A nanobody against a BSD domain-containing protein from Prymnesiophyceae

A glutamate on a helix of the target marked the site, its acidic side chain within reach of several residues in the starting nanobody's CDR2 loop. Nearby lay a group of phenylalanines and further charged residues. The target was a BSD domain-containing protein from Prymnesiophyceae, and the binder was a VHH of 121 residues. Every structure and every change in binding described here came from computation, and none was measured.

Target sequence: MGSEHSVFLPPWEAETEAEKARADDFRAAVKSLSNSTANFLVPHVLSSDPAFTWDWVEHRPFAEAAYQSDERLTKLIPRLVPSRISEEDFWRNYFSHVFAVKRRFEAEAAAPEPSDVAPSCSSAASGAGV

Starting nanobody, numbered sequentially along the chain: QVQLVESGGGLVQAGDSLRLSCAASGLTFSTSVMGWFRQAPGREREFVASISFSGRTTYGTDSVKGRFAISRDNAKNTMYLQMNSLKPEDTAVYYCAARRASPTRTDYDYWGQGTQVTVSS

A model of the two together, with the target as the first chain:
Amino acid sequence: MGSEHSVFLPPWEAETEAEKARADDFRAAVKSLSNSTANFLVPHVLSSDPAFTWDWVEHRPFAEAAYQSDERLTKLIPRLVPSRISEEDFWRNYFSHVFAVKRRFEAEAAAPEPSDVAPSCSSAASGAGV
Amino acid sequence: QVQLVESGGGLVQAGDSLRLSCAASGLTFSTSVMGWFRQAPGREREFVASISFSGRTTYGTDSVKGRFAISRDNAKNTMYLQMNSLKPEDTAVYYCAARRASPTRTDYDYWGQGTQVTVSS
Repeated sequence: MGSEHSVFLPPWEAETEAEKARADDFRAAVKSLSNSTANFLVPHVLSSDPAFTWDWVEHRPFAEAAYQSDERLTKLIPRLVPSRISEEDFWRNYFSHVFAVKRRFEAEAAAPEPSDVAPSCSSAASGAGV
Repeated sequence: QVQLVESGGGLVQAGDSLRLSCAASGLTFSTSVMGWFRQAPGREREFVASISFSGRTTYGTDSVKGRFAISRDNAKNTMYLQMNSLKPEDTAVYYCAARRASPTRTDYDYWGQGTQVTVSS
């Protein structure tokens, strides 16, 4: 049961079982995105994935929740918006990186050790000084 | 406890229209994303349409787009699917589904029991 008073939570609040199982790690991973301006100026490569959806009207409440709960974002936005990037593109890029973190947590939770199907080529990666 | 109850299904002729309703309770309807899915015998369940908390709509296939219209009435906690120009291939059980709004999730948490729609030629 979610809180009625916090209808739109910041993106670092865990939503899936995979994220909840590692909620502190998930929160730290998402909050660390504000440590680099690149995460706001450059979209993640997964932004081209059809599963990544973007709608500024739909995302604005979540962006607002993040802005009000993260001091780094509060300091960063005036430095970049609107002089270097539009507000919408700033947030679109950010959420594309959030999507990538969420995708990683799902993949880590779903993957058993993948030994059965892996080709038997042992990658004693010869480039490493054999 | 969340409940989603579909109604409005039935047997109709090709070319007819039907309107499905989904009455929701036990969730905050106005901030939920609502969706319709369908499943024909021997087929995988198929996404039909969704409507976000802000009223943005998404449709699953080109054959549905233009014939079906999803809508919501937050005052009545009810979502609708208007189905026009029905074809025999629209025959399926139609399911109402709901999830909380999220910036990234698209999987649905709550499901109704379904309502049968049968379109005879």

That glutamate was Glu58. The binder's Ser52 and Ser54 hydrogen-bonded to it, while its Arg56 formed a salt bridge with the target's Asp55. CDR3 lay across the target's Phe62, Phe95 and Phe99 and reached Glu15. Each candidate was compared with the template, the best design up to that point. Edits always refer to the binder, and because they came in groups, their individual effects remained inferences.

The first candidate was F53Y+P103L. In CDR2, Phe53 had rested against the target's Phe8 and Glu58. In CDR3, Pro103 had touched the target's Phe62 and Phe95, its backbone hydrogen-bonded to His59. The pair was expected to enhance affinity greatly and became the template. Tyr53 kept the packing and added hydrogen bonding to the side chain and backbone of Glu58. Leu103 extended to the target's Pro11 and Lys102, and its backbone bonded to Glu15 instead of His59, while the binder's Ser102 lost its bond to Glu15. The new hydroxyl and fuller hydrophobic packing could both have contributed.

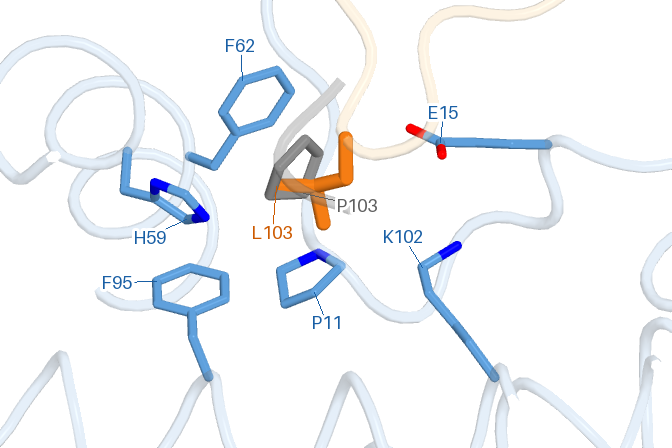
P103L is shown with the old side chain in gray, the new one in orange, and target residues including Pro11, Phe62 and Phe95 in blue. Dashes in these pictures mark polar contacts in a single prediction; the text counts only contacts that most of the models share.

In T31F+S52N, the edits fell on CDR1's Thr31, which lay against the target's Val7 and Phe8, and on Ser52, a hydrogen-bond partner of Glu58. This was a much poorer predicted binder. Both new residues kept those partners, but the binder shifted. Although Arg56 gained a salt bridge to Glu58, Tyr53 lost its bond to that side chain and Leu103 left the target's Pro11 and Glu15. The added bulk may have displaced the loops.

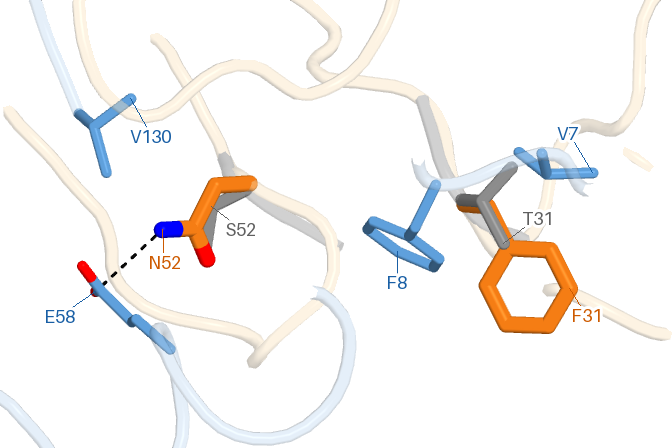
T31F+S52N is shown beside the target's Val7, Phe8 and Glu58.

T31V+L103Q changed the same threonine along with Leu103, which sat among the target's Pro11, Phe62, Phe95 and Lys102. The predicted effect was strongly negative. Val31 preserved the threonine's contacts, and Gln103 retained most of the leucine's, apart from Lys102. So similar a footprint explained little, though a polar amide probably paid a desolvation cost against the phenylalanines.

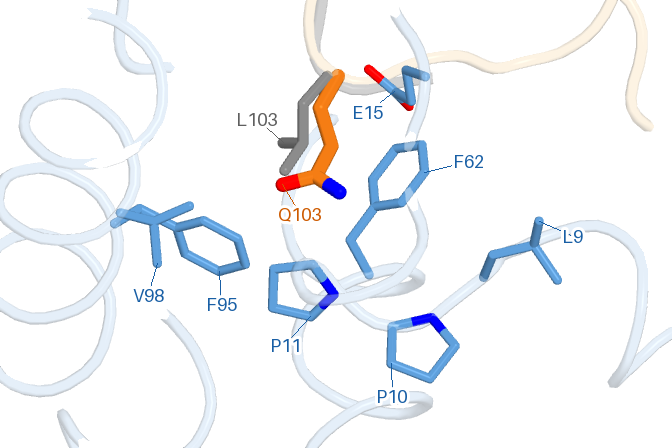
L103Q is shown near the target's Pro11, Phe62 and Phe95.

L103P+T104V+R105G+D109V was confined to CDR3. Beside Leu103, Thr104 had hydrogen-bonded to the target's Glu15 and touched Lys102. Arg105 had only grazed the target, and Asp109 had no lasting contact. The combination was computed to be highly unfavorable, and no reliable complex emerged. Giving up the leucine's reach and the threonine's hydroxyl together may have loosened the loop.

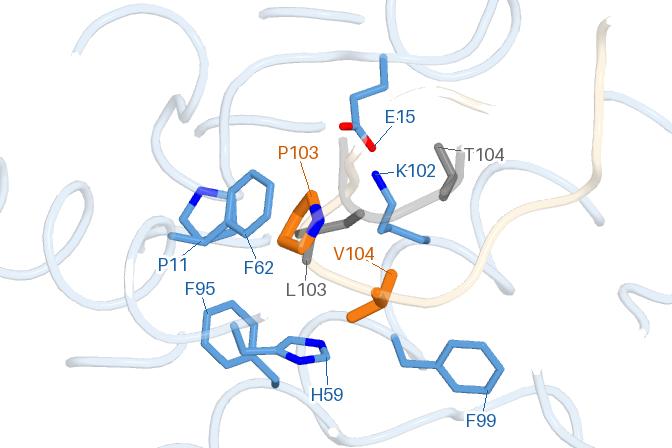
L103P and T104V are shown with the target's Glu15, Phe62, Phe95 and Lys102.

S54A+R56F replaced the serine bonded to the target's Glu58 and the arginine paired with Asp55. The candidate was expected to be a far weaker binder, and its placement was uncertain. Neither new side chain could donate a hydrogen bond, which plausibly left these carboxylates short of partners.

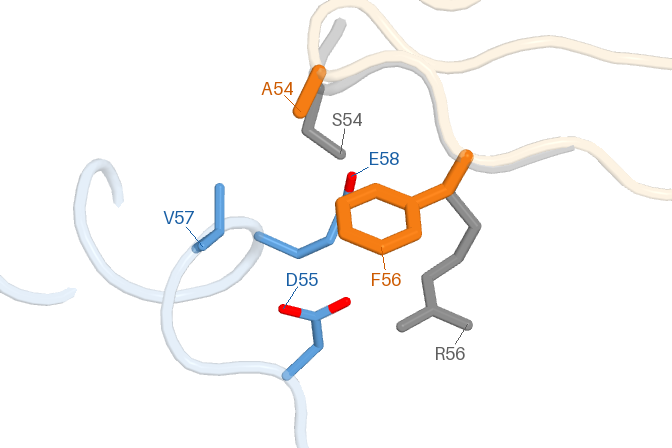
S54A+R56F is shown near the target's Asp55, Val57 and Glu58.

T31G+T104Y altered two threonines, one against the target's Val7 and Phe8, the other against Glu15 and Lys102. It was a better predicted binder and took over as the template. In a shifted pose, Gly31 made only faint contact, while Tyr104 spread across the target's Phe52, His59, Phe99 and Lys102 and hydrogen-bonded to His59. Leu103 gained His59 but left Pro11, Glu15 and Lys102. The ring probably suited this aromatic surface, and the glycine may have allowed room for the move.

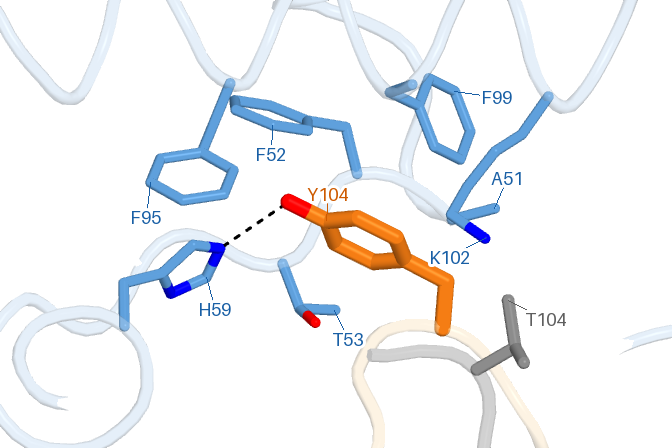
T104Y is shown among the target's Phe52, His59, Phe99 and Lys102.

S102Y+R105Q involved two CDR3 residues that merely brushed the target, Ser102 at Glu15 and Phe62, and Arg105 at Glu15. These edits were expected to reduce affinity sharply. Tyr102 settled against Glu15, and Gln105 against the target's Thr16. The contacts did not account for the loss, although removing a positive charge near Glu15 could have mattered.

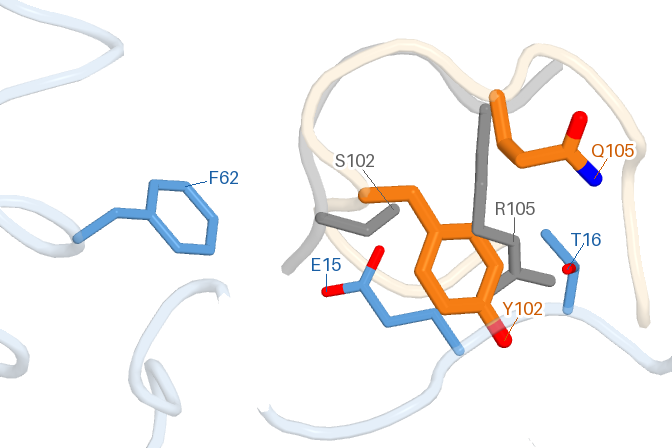
S102Y+R105Q is shown beside the target's Glu15, Thr16 and Phe62.

G31T+L103P+Y104V+R105G changed the lightly engaged Gly31 and Arg105, together with Leu103 and Tyr104, which covered the target's His59 and the surrounding phenylalanines. The predicted effect was negative and large, with no dependable binding mode. Proline and valine presumably covered too little of that surface.

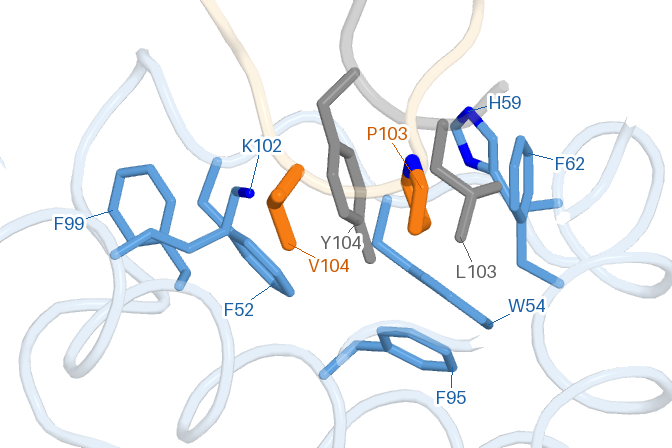
L103P and Y104V are shown with the target's His59, Phe62, Phe95 and Phe99.

In S52D+A101I, the old serine had bonded to the target's Glu58, and CDR3's Ala101 had rested on Phe8. The candidate was a far poorer predicted binder and could not be placed with confidence. Aspartate would have faced a like charge, and the branched isoleucine may have been too bulky for the alanine's space.

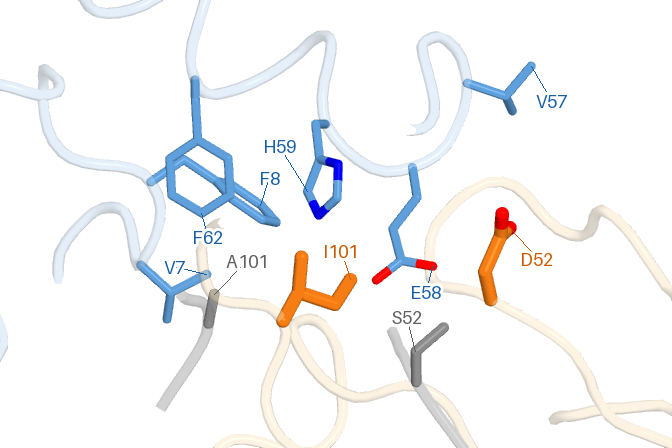
S52D+A101I is shown near the target's Phe8, Glu58 and Phe62.

G31W+Y53R+A101W+Y104D replaced Gly31, Tyr53 and Ala101, all near the target's Phe8, and Tyr104, which lay on His59 and Phe99. It was computed to be very unfavorable, and the model found no trustworthy pose. Two tryptophans may have crowded Phe8, while two aromatic contacts were exchanged for charged side chains.

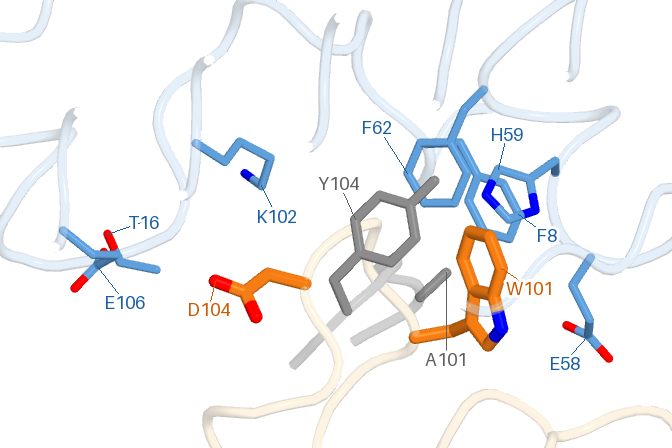
A101W and Y104D are shown with the target's Phe8, His59, Phe62 and Lys102.

Y53T+R56N+L103P+Y104D touched both main loops. Tyr53 and Arg56 had engaged the target's Glu58 and Asp55, and Leu103 and Tyr104 its aromatic patch. A much weaker binder was expected, with no settled orientation. Every replacement was smaller, so packing and the salt bridge were probably lost together.

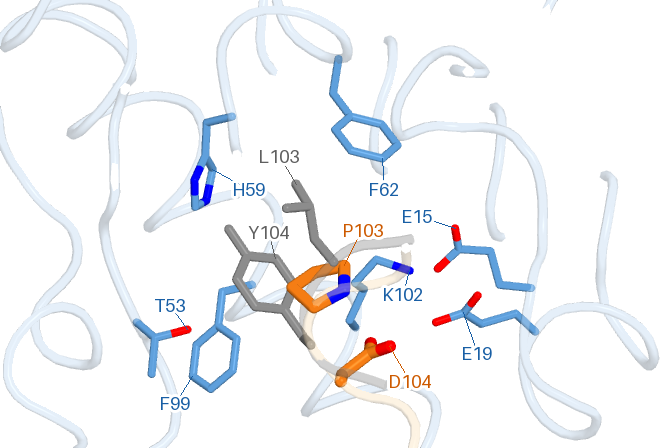
L103P and Y104D are shown near the target's His59, Phe62 and Phe99.

G31E+S52K+Y53F+R56W altered the glycine near the target's Val7, the Ser52 and Tyr53 bonded to Glu58, and the Arg56 paired with Asp55. The set was expected to reduce affinity substantially and gave no credible complex. Lysine might have complemented Glu58, but any benefit could have been hidden by the loss of the tyrosine hydroxyl and the arginine's charge.

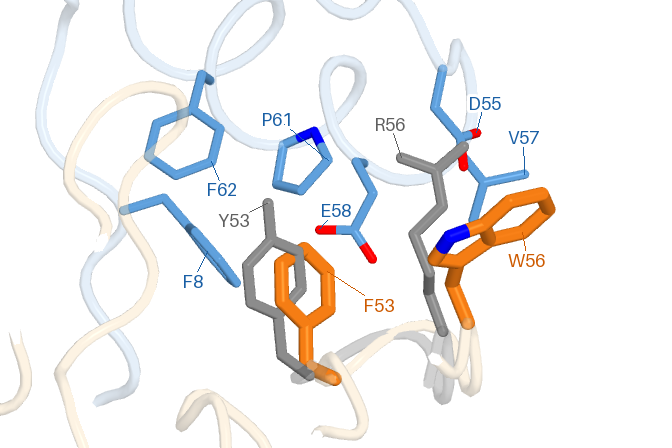
Y53F and R56W are shown beside the target's Phe8, Asp55 and Glu58.

A101L+Y104E exchanged the alanine on the target's Phe8 and the tyrosine spanning Phe52, His59, Phe99 and Lys102. The predicted effect was negative. Leu101 reached His59 and Phe62 as well as Phe8, but Glu104 kept only Phe99. As the binder moved, Arg56 gained a salt bridge to Glu58, Tyr53 lost its bond to that side chain, and Leu103 left His59. The extra packing apparently did not make up for the missing ring and the rearrangement.

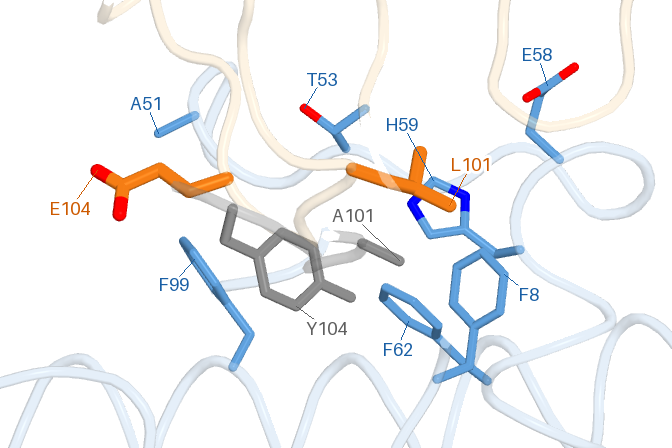
A101L+Y104E is shown with the target's Phe8, His59, Phe62 and Phe99.

S52A+S54K+S102Y+L103N replaced both serines bonded to the target's Glu58, the serine near Glu15, and the leucine on Phe62 and Phe95. This candidate was a much poorer predicted binder, and its position was unresolved. Losing the hydroxyls at Glu58 while placing an amide on a hydrophobic surface may have weakened both loops' hold.

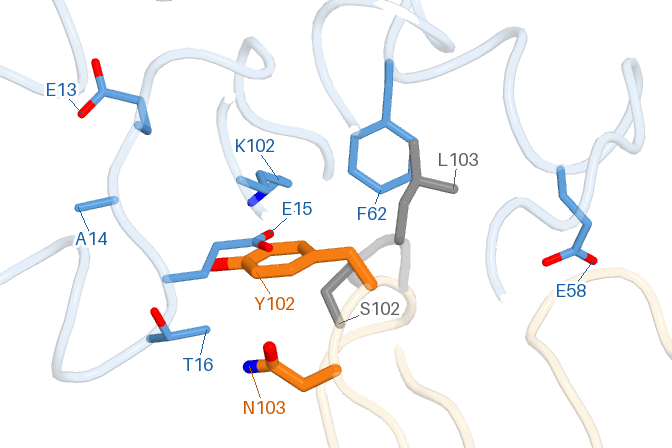
S102Y and L103N are shown near the target's Glu15, Glu58 and Phe62.

Y53D+S102P+L103P+R105L changed Tyr53, which met the target's Phe8 and Glu58, Leu103 on the aromatic patch, and the two residues skimming Glu15. The result was computed to be strongly unfavorable, without a convincing pose. Aspartate could have repelled Glu58, and consecutive prolines could have distorted CDR3.

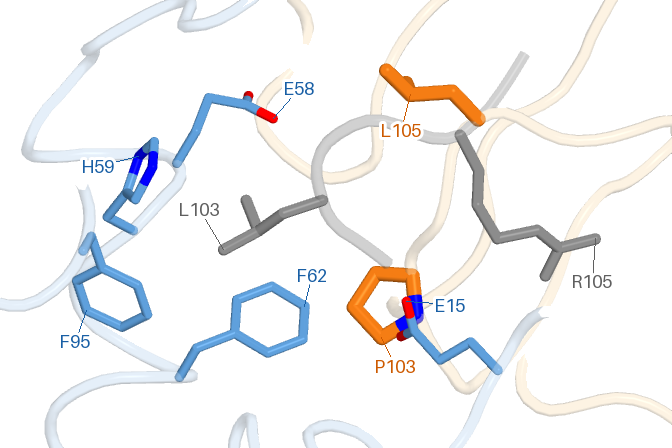
L103P and R105L are shown with the target's Glu15, Phe62 and Phe95.

In T28S+S52I+S54D+L103Y, CDR1's Thr28 had touched the target's Val7, the serines had bonded to Glu58, and Leu103 had met His59, Phe62 and Phe95. It was expected to be a far weaker binder, and no arrangement was well supported. Isoleucine and aspartate were unlikely partners for Glu58, so the outcome said little about tyrosine at position 103.

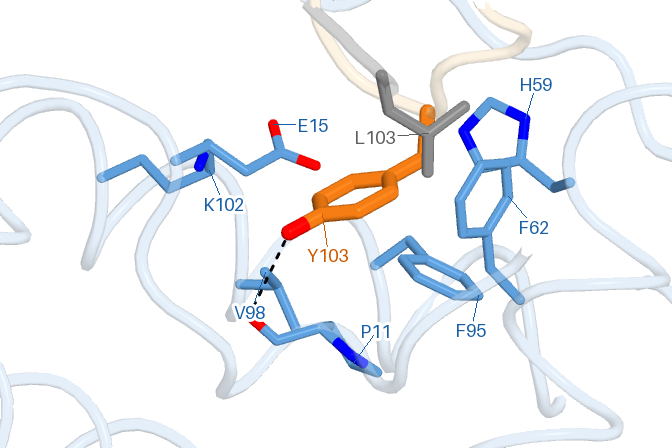
L103Y is shown among the target's His59, Phe62 and Phe95.

F29V+S52R+Y53W+D109E combined edits to Phe29 and Asp109, neither in steady contact, with edits to Ser52 and Tyr53 at the target's Glu58. The set was expected to enhance affinity and became the template. Arg52 formed a salt bridge with Glu58. Trp53 kept the packing and the bond to the Glu58 backbone, gave up the bond to its side chain, and reached Phe62. The pose shifted, drawing Ser54 and Leu103 against Glu58 and letting Ser102 bond to Glu15, while Tyr104 left the target's Phe52 and His59. Charge pairing and the larger ring were the likeliest causes, although Val29 and Glu109, still away from the target, could have influenced loop shape.

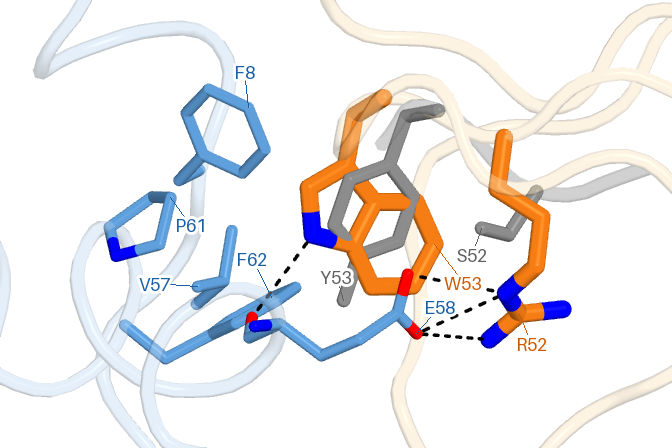
S52R and Y53W are shown beside the target's Phe8, Glu58 and Phe62.

A101Y+R105G replaced the alanine against the target's Phe8 and the arginine now resting on Glu15. The predicted effect was strongly negative. Tyr101 met Val7 instead of Phe8, and Gly105 made no sustained contact. The binder moved, taking Leu103 off Glu58, though Tyr104 regained the target's Phe52, His59 and Phe99. Crowding at position 101 or the lost charge near Glu15 may have outweighed that recovery.

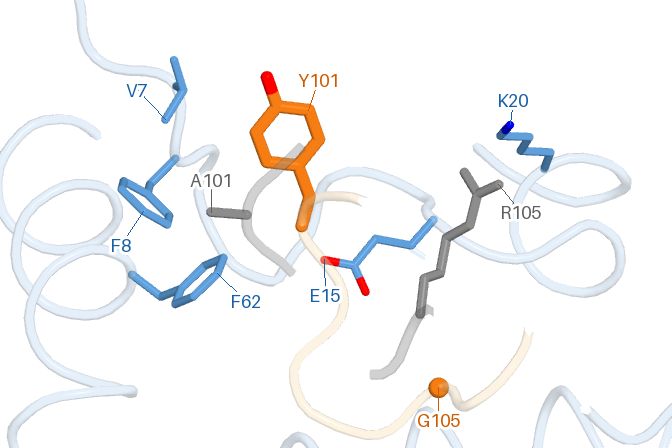
A101Y+R105G is shown near the target's Val7, Phe8 and Glu15.

The best design overall carried F29V+T31G+S52R+F53W+P103L+T104Y+D109E. It was a far better predicted binder than the starting nanobody, and its interface was modelled with confidence.

Final nanobody: QVQLVESGGGLVQAGDSLRLSCAASGLTVSGSVMGWFRQAPGREREFVASIRWSGRTTYGTDSVKGRFAISRDNAKNTMYLQMNSLKPEDTAVYYCAARRASLYRTDYEYWGQGTQVTVSS

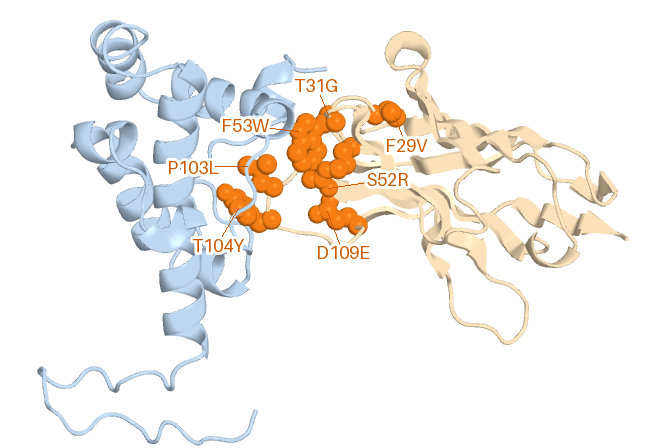
The final complex is shown with the target in pale blue, the binder in pale orange, and side chains that differ from the start as orange spheres.

The predictions favored a binder that surrounded the target's Glu58 with complementary groups: arginine at position 52, serine at 54, and an aromatic hydrogen-bond donor at 53, where tryptophan also reached Phe8 and Phe62. They favored keeping Arg56 opposite the target's Asp55. In CDR3, they preferred leucine at 103 against the target's Phe62 and Phe95, and tyrosine at 104, which ended up against Lys102. Small residues at binder positions 31 and 101 suited the surface around Phe8, while the binder's Ser102 and Arg105 suited Glu15.

The predictions argued against acidic residues facing Glu58 or at position 104, polar amides or proline at 103, and extra bulk at 31, 101 or 102. Every candidate that replaced Ser54, Arg56 or Arg105 was also computed to be unfavorable. All these preferences came from combined edits, so they spoke more firmly for the pattern than for any single substitution.